# Mutating a two-helix minibinder against a clostridial HPt domain

The target was a histidine-containing phosphotransfer (HPt) domain protein from Clostridia. All structures here were modeled, and every effect on binding is a prediction drawn from them, not a measurement.

Target sequence: MADKVYVDSDLKALIPKFLENRKEEIVKARTLLKENNFSELAELGHAIKGTGGGYGFNFVTELGAKIEKAAKNEDQDEIKDLVKRLEEHLENAEIIYD

Starting binder, 72 residues: SEEEEKEELAEEIMRLVPKEMKEDMRKINKFLDDLLKQGKITKEEVEKIYDEITNYFDRYLKKVWRKLSNLQ

Predicted structure:
């Protein structure tokens, strides 16, 4: 999986809030899933895809794209799994500043 | 396909945005560090500024990505 994330040292000061924002999106995703709001889940997945690449969090981008696709397919179980994998990545990623 | 080519172009453009963010942040980091050393700003104020910058980039990246993804 994504064991190490390489982030430009010039962006280091932004990372704590970046991660906090992604964790808030996880909470939002779980709420939307309980509401069966697949339209908003697809939009959330699309937005998450757009944020990860700028910081070097490629797995966030990948998972955002997969959440978007799963939401368009209305696949509740897959979305639940993808959100869990995103949460685990954010909690366990080793960030290396270069 | 035409759709795949359009998505690939959007992704290529989004890869350029991080380079500009790095350059902007390098200048901002130096400026804030100088203010800290001069005693003109506190660490707490610096953290709040970085939080606001992070939220700005978050909104900007999402907006740009949405527009690129919806090009007609």
């Amino acid at each position: 999986m994504a064991d190490k994330v390489y982030v430009d040292s010039d962006l280091k000061a932004l990372i704590p809030k970046f991660l906090e924002n992604r964790k808030e999106e996880i909470v939002k995703a779980r709420t939307l899933l309980k509401e069966n709001n697949f339209s908003e889940l697809a939009e959330l997945g699309h937005a998450i895809k757009g944020t990860g690449g700028g910081y070097g969090f490629n797995f966030v981008t990948e998972l955002g794209a997969k959440i978007e696709k799963a939401a368009k397919n209305e696949d509740q179980d897959e979305i639940k799994d993808l959100v869990k994998r995103l949460e685990e990545h954010l909690e366990n990623a080793e960030i290396i500043y270069d | 396909s035409e759709e795949e080519e359009k998505e690939e172009l959007a992704e290529e453009i989004m890869r350029l945005v991080p380079k500009e963010m790095k350059e902007d942040m390098r200048k901002i980091n130096k400026f804030l560090d100088d203010l800290l050393k001069q005693g003109k700003i506190t660490k707490e104020e610096v953290e709040k500024i970085y939080d606001e910058i992070t939220n700005y980039f978050d909104r900007y990246l999402k907006k740009v990505w949405r527009k690129l993804s919806n090009l007609q």

The binder laid two helices against a mostly helical face of the target. From the first helix, Pro18, Met21 and Met25 covered target Gly54, Tyr55, Leu11 and Leu14, while Lys22 and Arg26 formed salt bridges with target Asp8 and Asp10. From the second, Tyr50, Ile53, Thr54 and Phe57 surrounded target Leu14, Asp58 paired with target Arg22, and Trp65 lay over target His46, Lys49 and Gly50.

Each design was built on the best so far, called the reference, and compared with it. The starting binder was the first reference.

## 1. Y50L/R66T

The Y50L/R66T variant showed poorer predicted binding. Binder Tyr50 had rested on target Ala13 and Leu14, but the shorter leucine reached only Ala13. Binder Arg66 had merely grazed target Glu43 and His46, and threonine grazed His46 alone. Reduced cover of the hydrophobic Leu14 was a plausible cost, though the mutations were not separated.

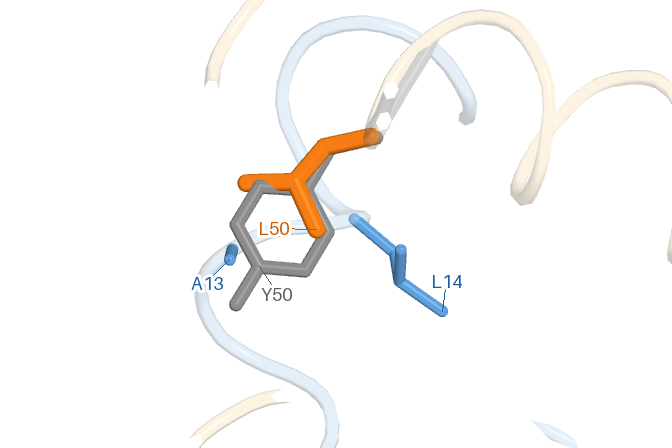
Y50L beside target Ala13 and Leu14, with the old side chain in gray, the new one in orange and target residues in blue. In every panel, a dashed line is a polar contact in that particular model; only those that persist from model to model count as bonds in the text.

## 2. M21K/K22R/W65D

With M21K/K22R/W65D, binding was expected to decrease relative to the reference. Lysine at binder position 21 lost methionine's packing on target Tyr55. Arginine at 22 kept the salt bridge to target Asp8 but left Leu11. Aspartate at 65 still hydrogen-bonded to target His46, but gave up tryptophan's contacts with that residue's backbone and with Lys49 and Gly50. The combined loss of nonpolar contact may have been responsible.

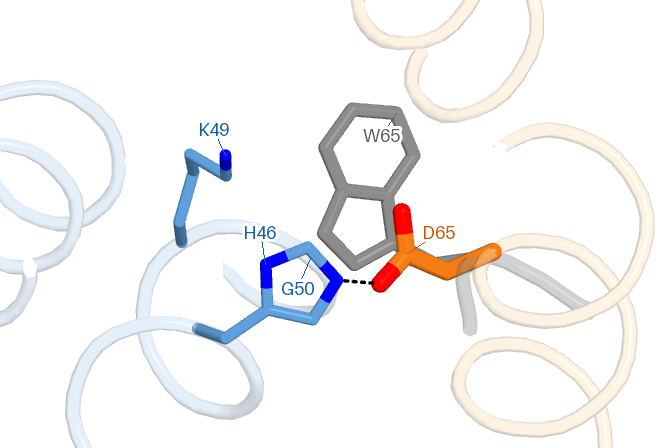
W65D beside target His46, Lys49 and Gly50.

## 3. N29A/N55H

Carrying N29A/N55H, the binder formed a far weaker modeled interaction than the reference. Binder Asn29 had hydrogen-bonded to the backbone of target Asp10, and binder Asn55 to target Asn21. Neither replacement held a steady contact. Alanine has no side-chain donor and histidine places its donors differently, so the pair of short amides probably mattered, in unknown shares.

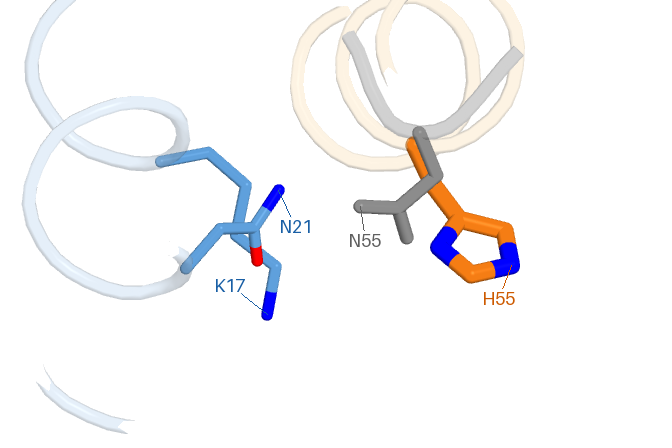
N55H near target Lys17 and Asn21.

## 4. E7M/Y50R/L61E

Our calculations indicated that E7M/Y50R/L61E strongly disfavored complex formation. No reliable pose emerged, so the new contacts could not be read. In the reference, binder Glu7 had no steady contact, Tyr50 covered target Ala13 and Leu14, and Leu61 brushed target Gly50 and Thr51. Placing charges against these two uncharged patches may have been costly.

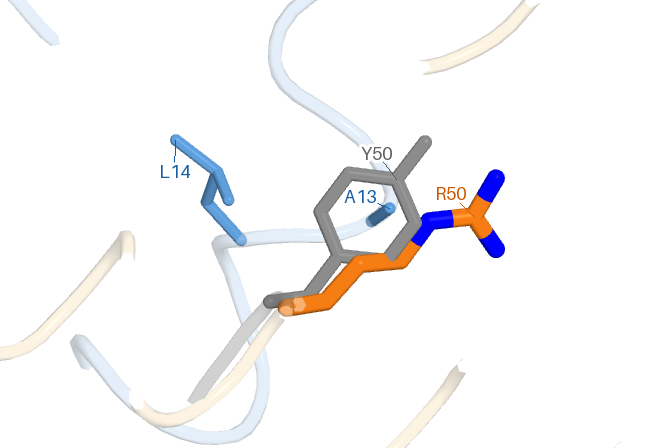
Y50R with target Ala13 and Leu14.

## 5. E11D/L61R

The E11D/L61R variant's predicted engagement with the target faded. Aspartate at binder position 11 came marginally into contact with target Lys49, and arginine at 61 gained a hydrogen bond to the backbone of target Gly50. These additions did not explain the decline. One possibility was that the new bond failed to repay the cost of taking a charged group out of water.

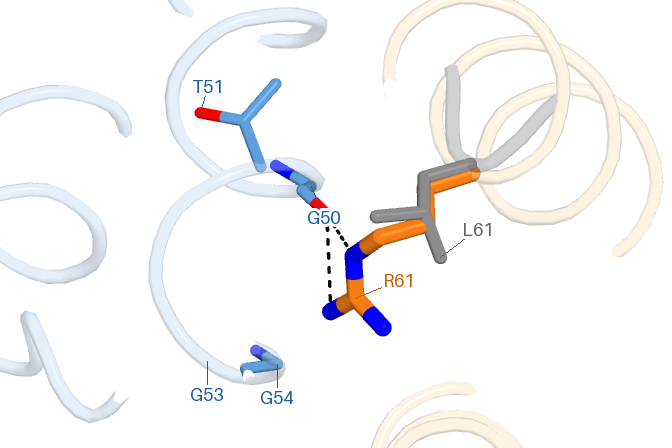
L61R near target Gly50, Thr51, Gly53 and Gly54.

## 6. M21H/D51Y/R66N

The M21H/D51Y/R66N variant bound more poorly in the model. Histidine at binder position 21 lost target Tyr55, as lysine had. Tyrosine at 51 still lay against target Lys17 but lacked aspartate's complementary charge, and asparagine at 66 only skimmed target His46. Binder Tyr50 also slipped off target Leu14. Thinner hydrophobic packing again offered a possible explanation.

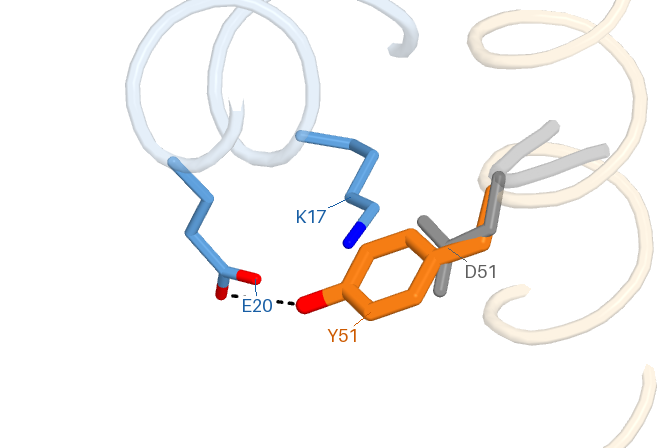
D51Y near target Lys17 and Glu20.

## 7. A10H/F57Y

Once A10H/F57Y was introduced, binding was expected to increase. Binder position 10 made no steady contact with either side chain, and Tyr57 packed on target Leu14 as phenylalanine had. The differences lay elsewhere: binder Met21 gained target Gly54, Leu61 settled on target Thr51, and Asp58 hydrogen-bonded to target Asn21 while easing away from the like-charged Glu25.

Binder Thr54 lost its packing on target Leu14, and Trp65 its bond to the backbone of target His46. The net gain suggested better overall seating, attributable to neither mutation alone. This design became the reference.

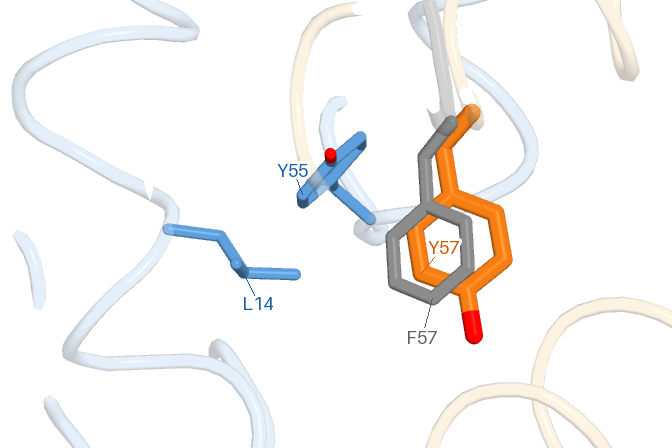
F57Y near target Leu14 and Tyr55.

## 8. K22T/R66N

Carrying K22T/R66N, the binder roughly matched the reference in predicted strength. Threonine at binder position 22 still touched target Asp8 and Asp10, without lysine's salt bridge to Asp8. Asparagine at 66 gave up the bridge arginine now made to target Glu43, but hydrogen-bonded to His46. These peripheral ion pairs apparently added little, perhaps because water competed for them. The reference was kept.

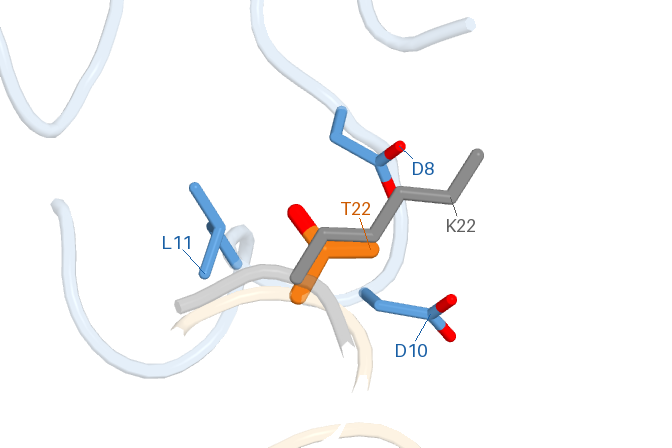
K22T near target Asp8, Asp10 and Leu11.

## 9. P18A/W65L/S69D

Our calculations indicated that P18A/W65L/S69D favored complex formation. Alanine at binder position 18 kept proline's contact with target Gly54, and generally suits a helix better. Leucine at 65 packed on target His46 as well as Lys49 and Gly50, the pair tryptophan had covered in the reference. Aspartate at 69 turned serine's glancing contact into a hydrogen bond to His46, although binder Arg66 lost its backbone bond to that residue.

A closer fit around target His46 may have helped, but the contributions were not isolated. All three mutations entered the new reference, joining A10H/F57Y.

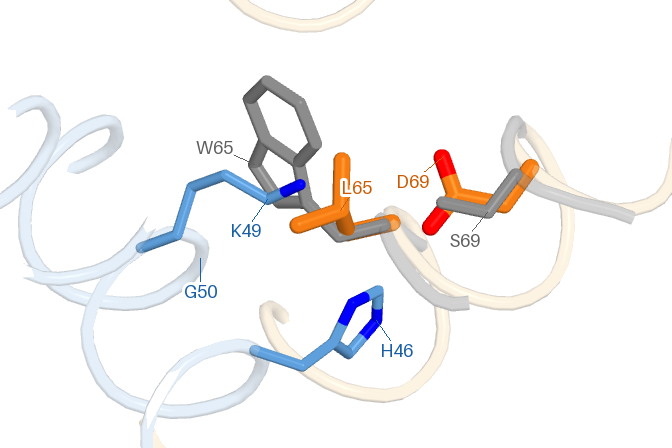
W65L and S69D beside target His46, Lys49 and Gly50.

## 10. M25F/Y57Q/L61N

The M25F/Y57Q/L61N variant's engagement with the target likely weakened. Phenylalanine at binder position 25 added target Asp10 to methionine's contacts with Leu11 and Leu14. Glutamine at 57 traded packing on target Leu14 for a hydrogen bond to Tyr55, while asparagine at 61 lost leucine's seat on target Thr51 and Gly54.

Binder Met21 also left target Gly54 and Tyr55, and Asn29 lost its bond to target Asp10. Polar amides appeared to be poor substitutes in this hydrophobic center, though the bulkier phenylalanine could also have displaced its neighbors.

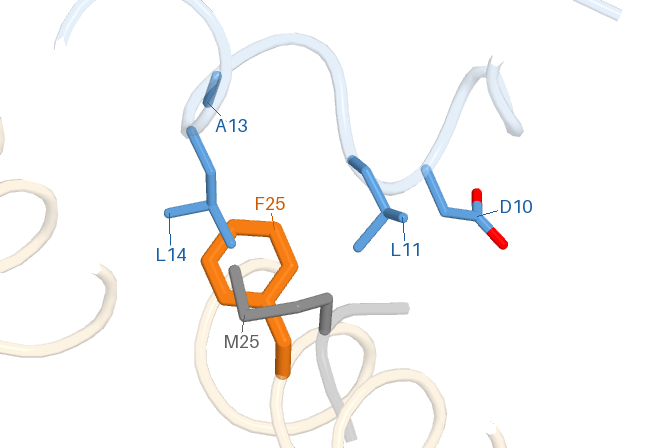
M25F near target Asp10, Leu11, Ala13 and Leu14.

## 11. K22R/K48E

The K22R/K48E variant showed essentially unchanged predicted binding. Arginine at binder position 22 kept lysine's packing on target Asp8 and Leu11 and added a salt bridge to Asp8. Binder position 48 had no steady contact with either charge. Gaining this bridge seemed to matter as little as losing it had in design 8.

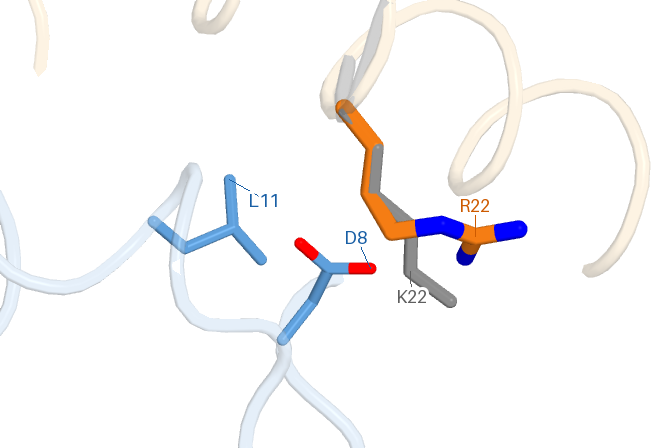
K22R beside target Asp8 and Leu11.

## 12. R26K/L61F/L65D

With R26K/L61F/L65D, binding was expected to stay about level. Lysine at binder position 26 lay against target Asp10 as arginine had, and phenylalanine at 61 kept target Gly54 but not Thr51. Aspartate at 65 retained target Gly50, left His46 and formed a salt bridge with Lys49. That bridge, absent in design 2, may have offset the lost packing. The reference remained design 9.

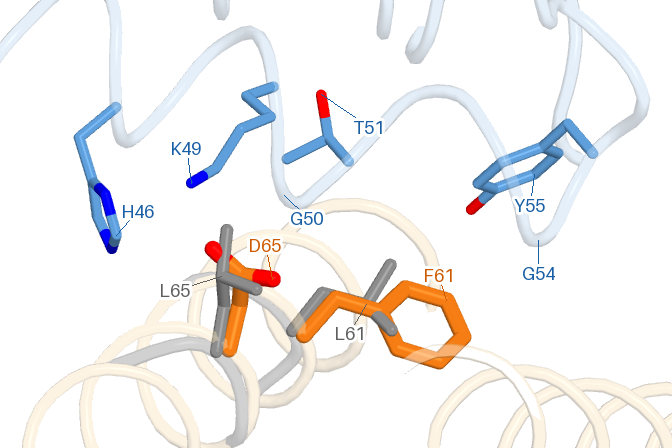
L61F and L65D near target His46, Lys49, Gly50, Thr51 and Gly54.

## 13. K22R/R26K

Carrying K22R/R26K, the binder interacted about as strongly as the reference in the model. Binder Arg22 again added a salt bridge to target Asp8, and Lys26 preserved the contact with target Asp10. Both swaps kept a long, positive side chain beside an acidic edge, which seemed indifferent to the choice.

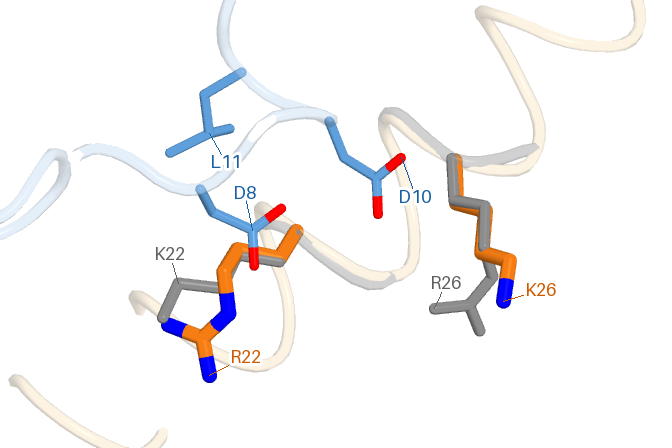
K22R and R26K near target Asp8, Asp10 and Leu11.

## 14. E3R/Q38S/K62R

Our calculations indicated that E3R/Q38S/K62R was roughly neutral toward complex formation. Binder positions 3 and 38 made no steady contact before or after. Arginine at 62 kept lysine's packing on target Ala47 and reached target Glu25 for a salt bridge, but also approached the positive target Arg22. Attraction and repulsion may have canceled.

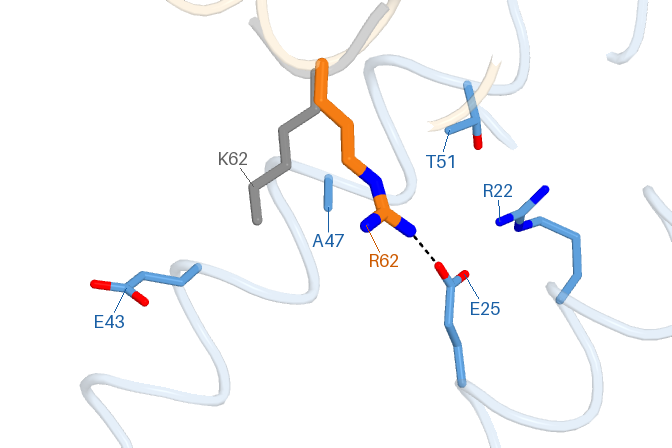
K62R near target Arg22, Glu25 and Ala47.

## 15. D58E/L65F

The D58E/L65F variant's engagement with the target was predicted to fade. Glutamate at binder position 58 kept aspartate's contacts with target Asn21, Arg22 and Thr51, and added packing on Asn21. Phenylalanine at 65 retained only target Gly50, losing His46 and Lys49, and binder Leu61 came off target Gly54. The rigid ring may have fitted poorly, or the longer acid may have shifted the helix.

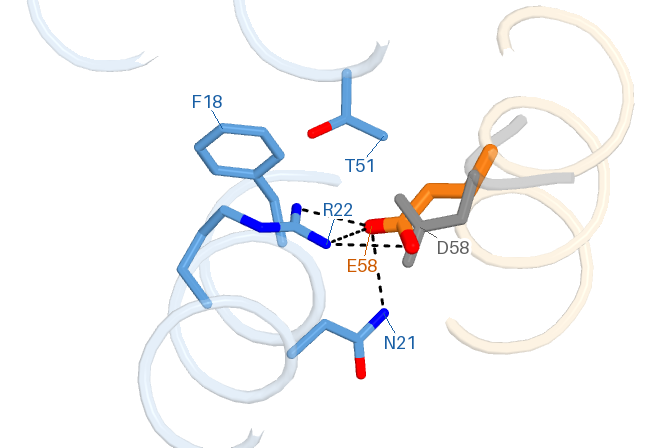
D58E near target Phe18, Asn21, Arg22 and Thr51.

## 16. R26S/D51E/R66H

The R26S/D51E/R66H variant showed about the same computed binding as the reference. Serine at binder position 26 hardly reached target Asp10, but binder Lys22 formed a salt bridge to it and Met25 packed against it, perhaps compensating. Glutamate at 51 stayed on target Lys17. Histidine at 66 lost the bridge to target Glu43, which again appeared dispensable.

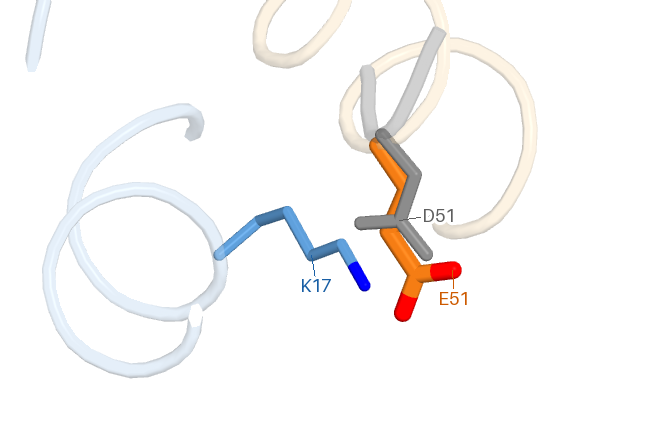
D51E beside target Lys17.

## 17. R26K/L61F

Once R26K/L61F was introduced, binding was expected to remain level. Binder Lys26 kept target Asp10, Phe61 rested on target Gly54 without Thr51, and binder Met21 shifted from target Tyr55 to Leu11. Phenylalanine apparently preserved enough nonpolar cover. This was design 12 without L65D, so the similar outcomes implied that aspartate at 65 was nearly neutral in this setting.

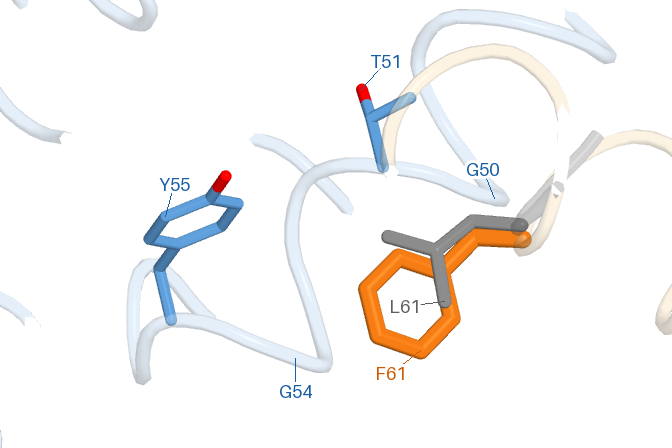
L61F near target Gly50, Thr51, Gly54 and Tyr55.

## The best design and what the target wants

Design 9 was the best overall, carrying A10H/P18A/F57Y/W65L/S69D. Its predicted binding was far better than the starting binder's, and its interface was modeled with confidence.

Final binder: SEEEEKEELHEEIMRLVAKEMKEDMRKINKFLDDLLKQGKITKEEVEKIYDEITNYYDRYLKKVLRKLDNLQ

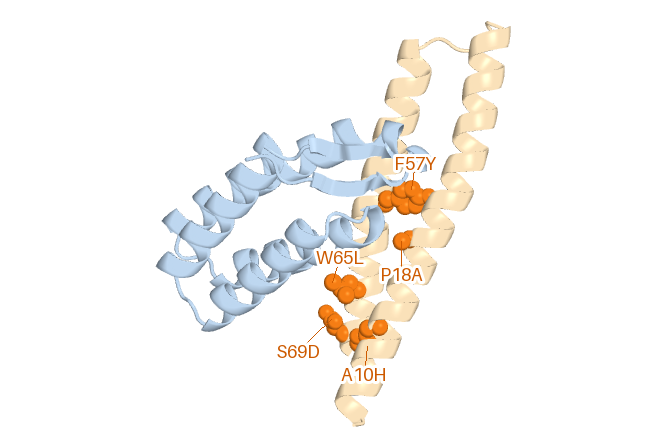
The final complex, with the target in pale blue, the binder in pale orange and side chains that differ from the start as orange spheres.

The predictions favored hydrophobic cover of target Leu11 and Leu14, supplied by binder Met25, Ile53 and the tyrosines at 50 and 57. They also favored nonpolar side chains over target Thr51, Gly54 and Tyr55: alanine at binder position 18, methionine at 21, and leucine or phenylalanine at 61. Every design with a polar or charged replacement at 21 or 61 fared worse, as did both that removed Tyr50, although other mutations always came along.

Among polar contacts, the models favored keeping binder Asn29 on the backbone of target Asp10, binder Asn55 on target Asn21, and binder Asp58 between target Asn21 and Arg22. Binder Thr54 bonded to the backbone of target Leu14 but was never varied. Around target His46 and Lys49, leucine at binder position 65 with aspartate at 69 was favored. Aspartate at 65 was tolerated when it paired with Lys49, while the design with phenylalanine there lost ground.

Binder positions 22, 26, 62 and 66 accepted substitutions, and extra salt bridges there brought no predicted gain. The main things to avoid were trading central packing for polar contacts and removing the two asparagine hydrogen bonds together.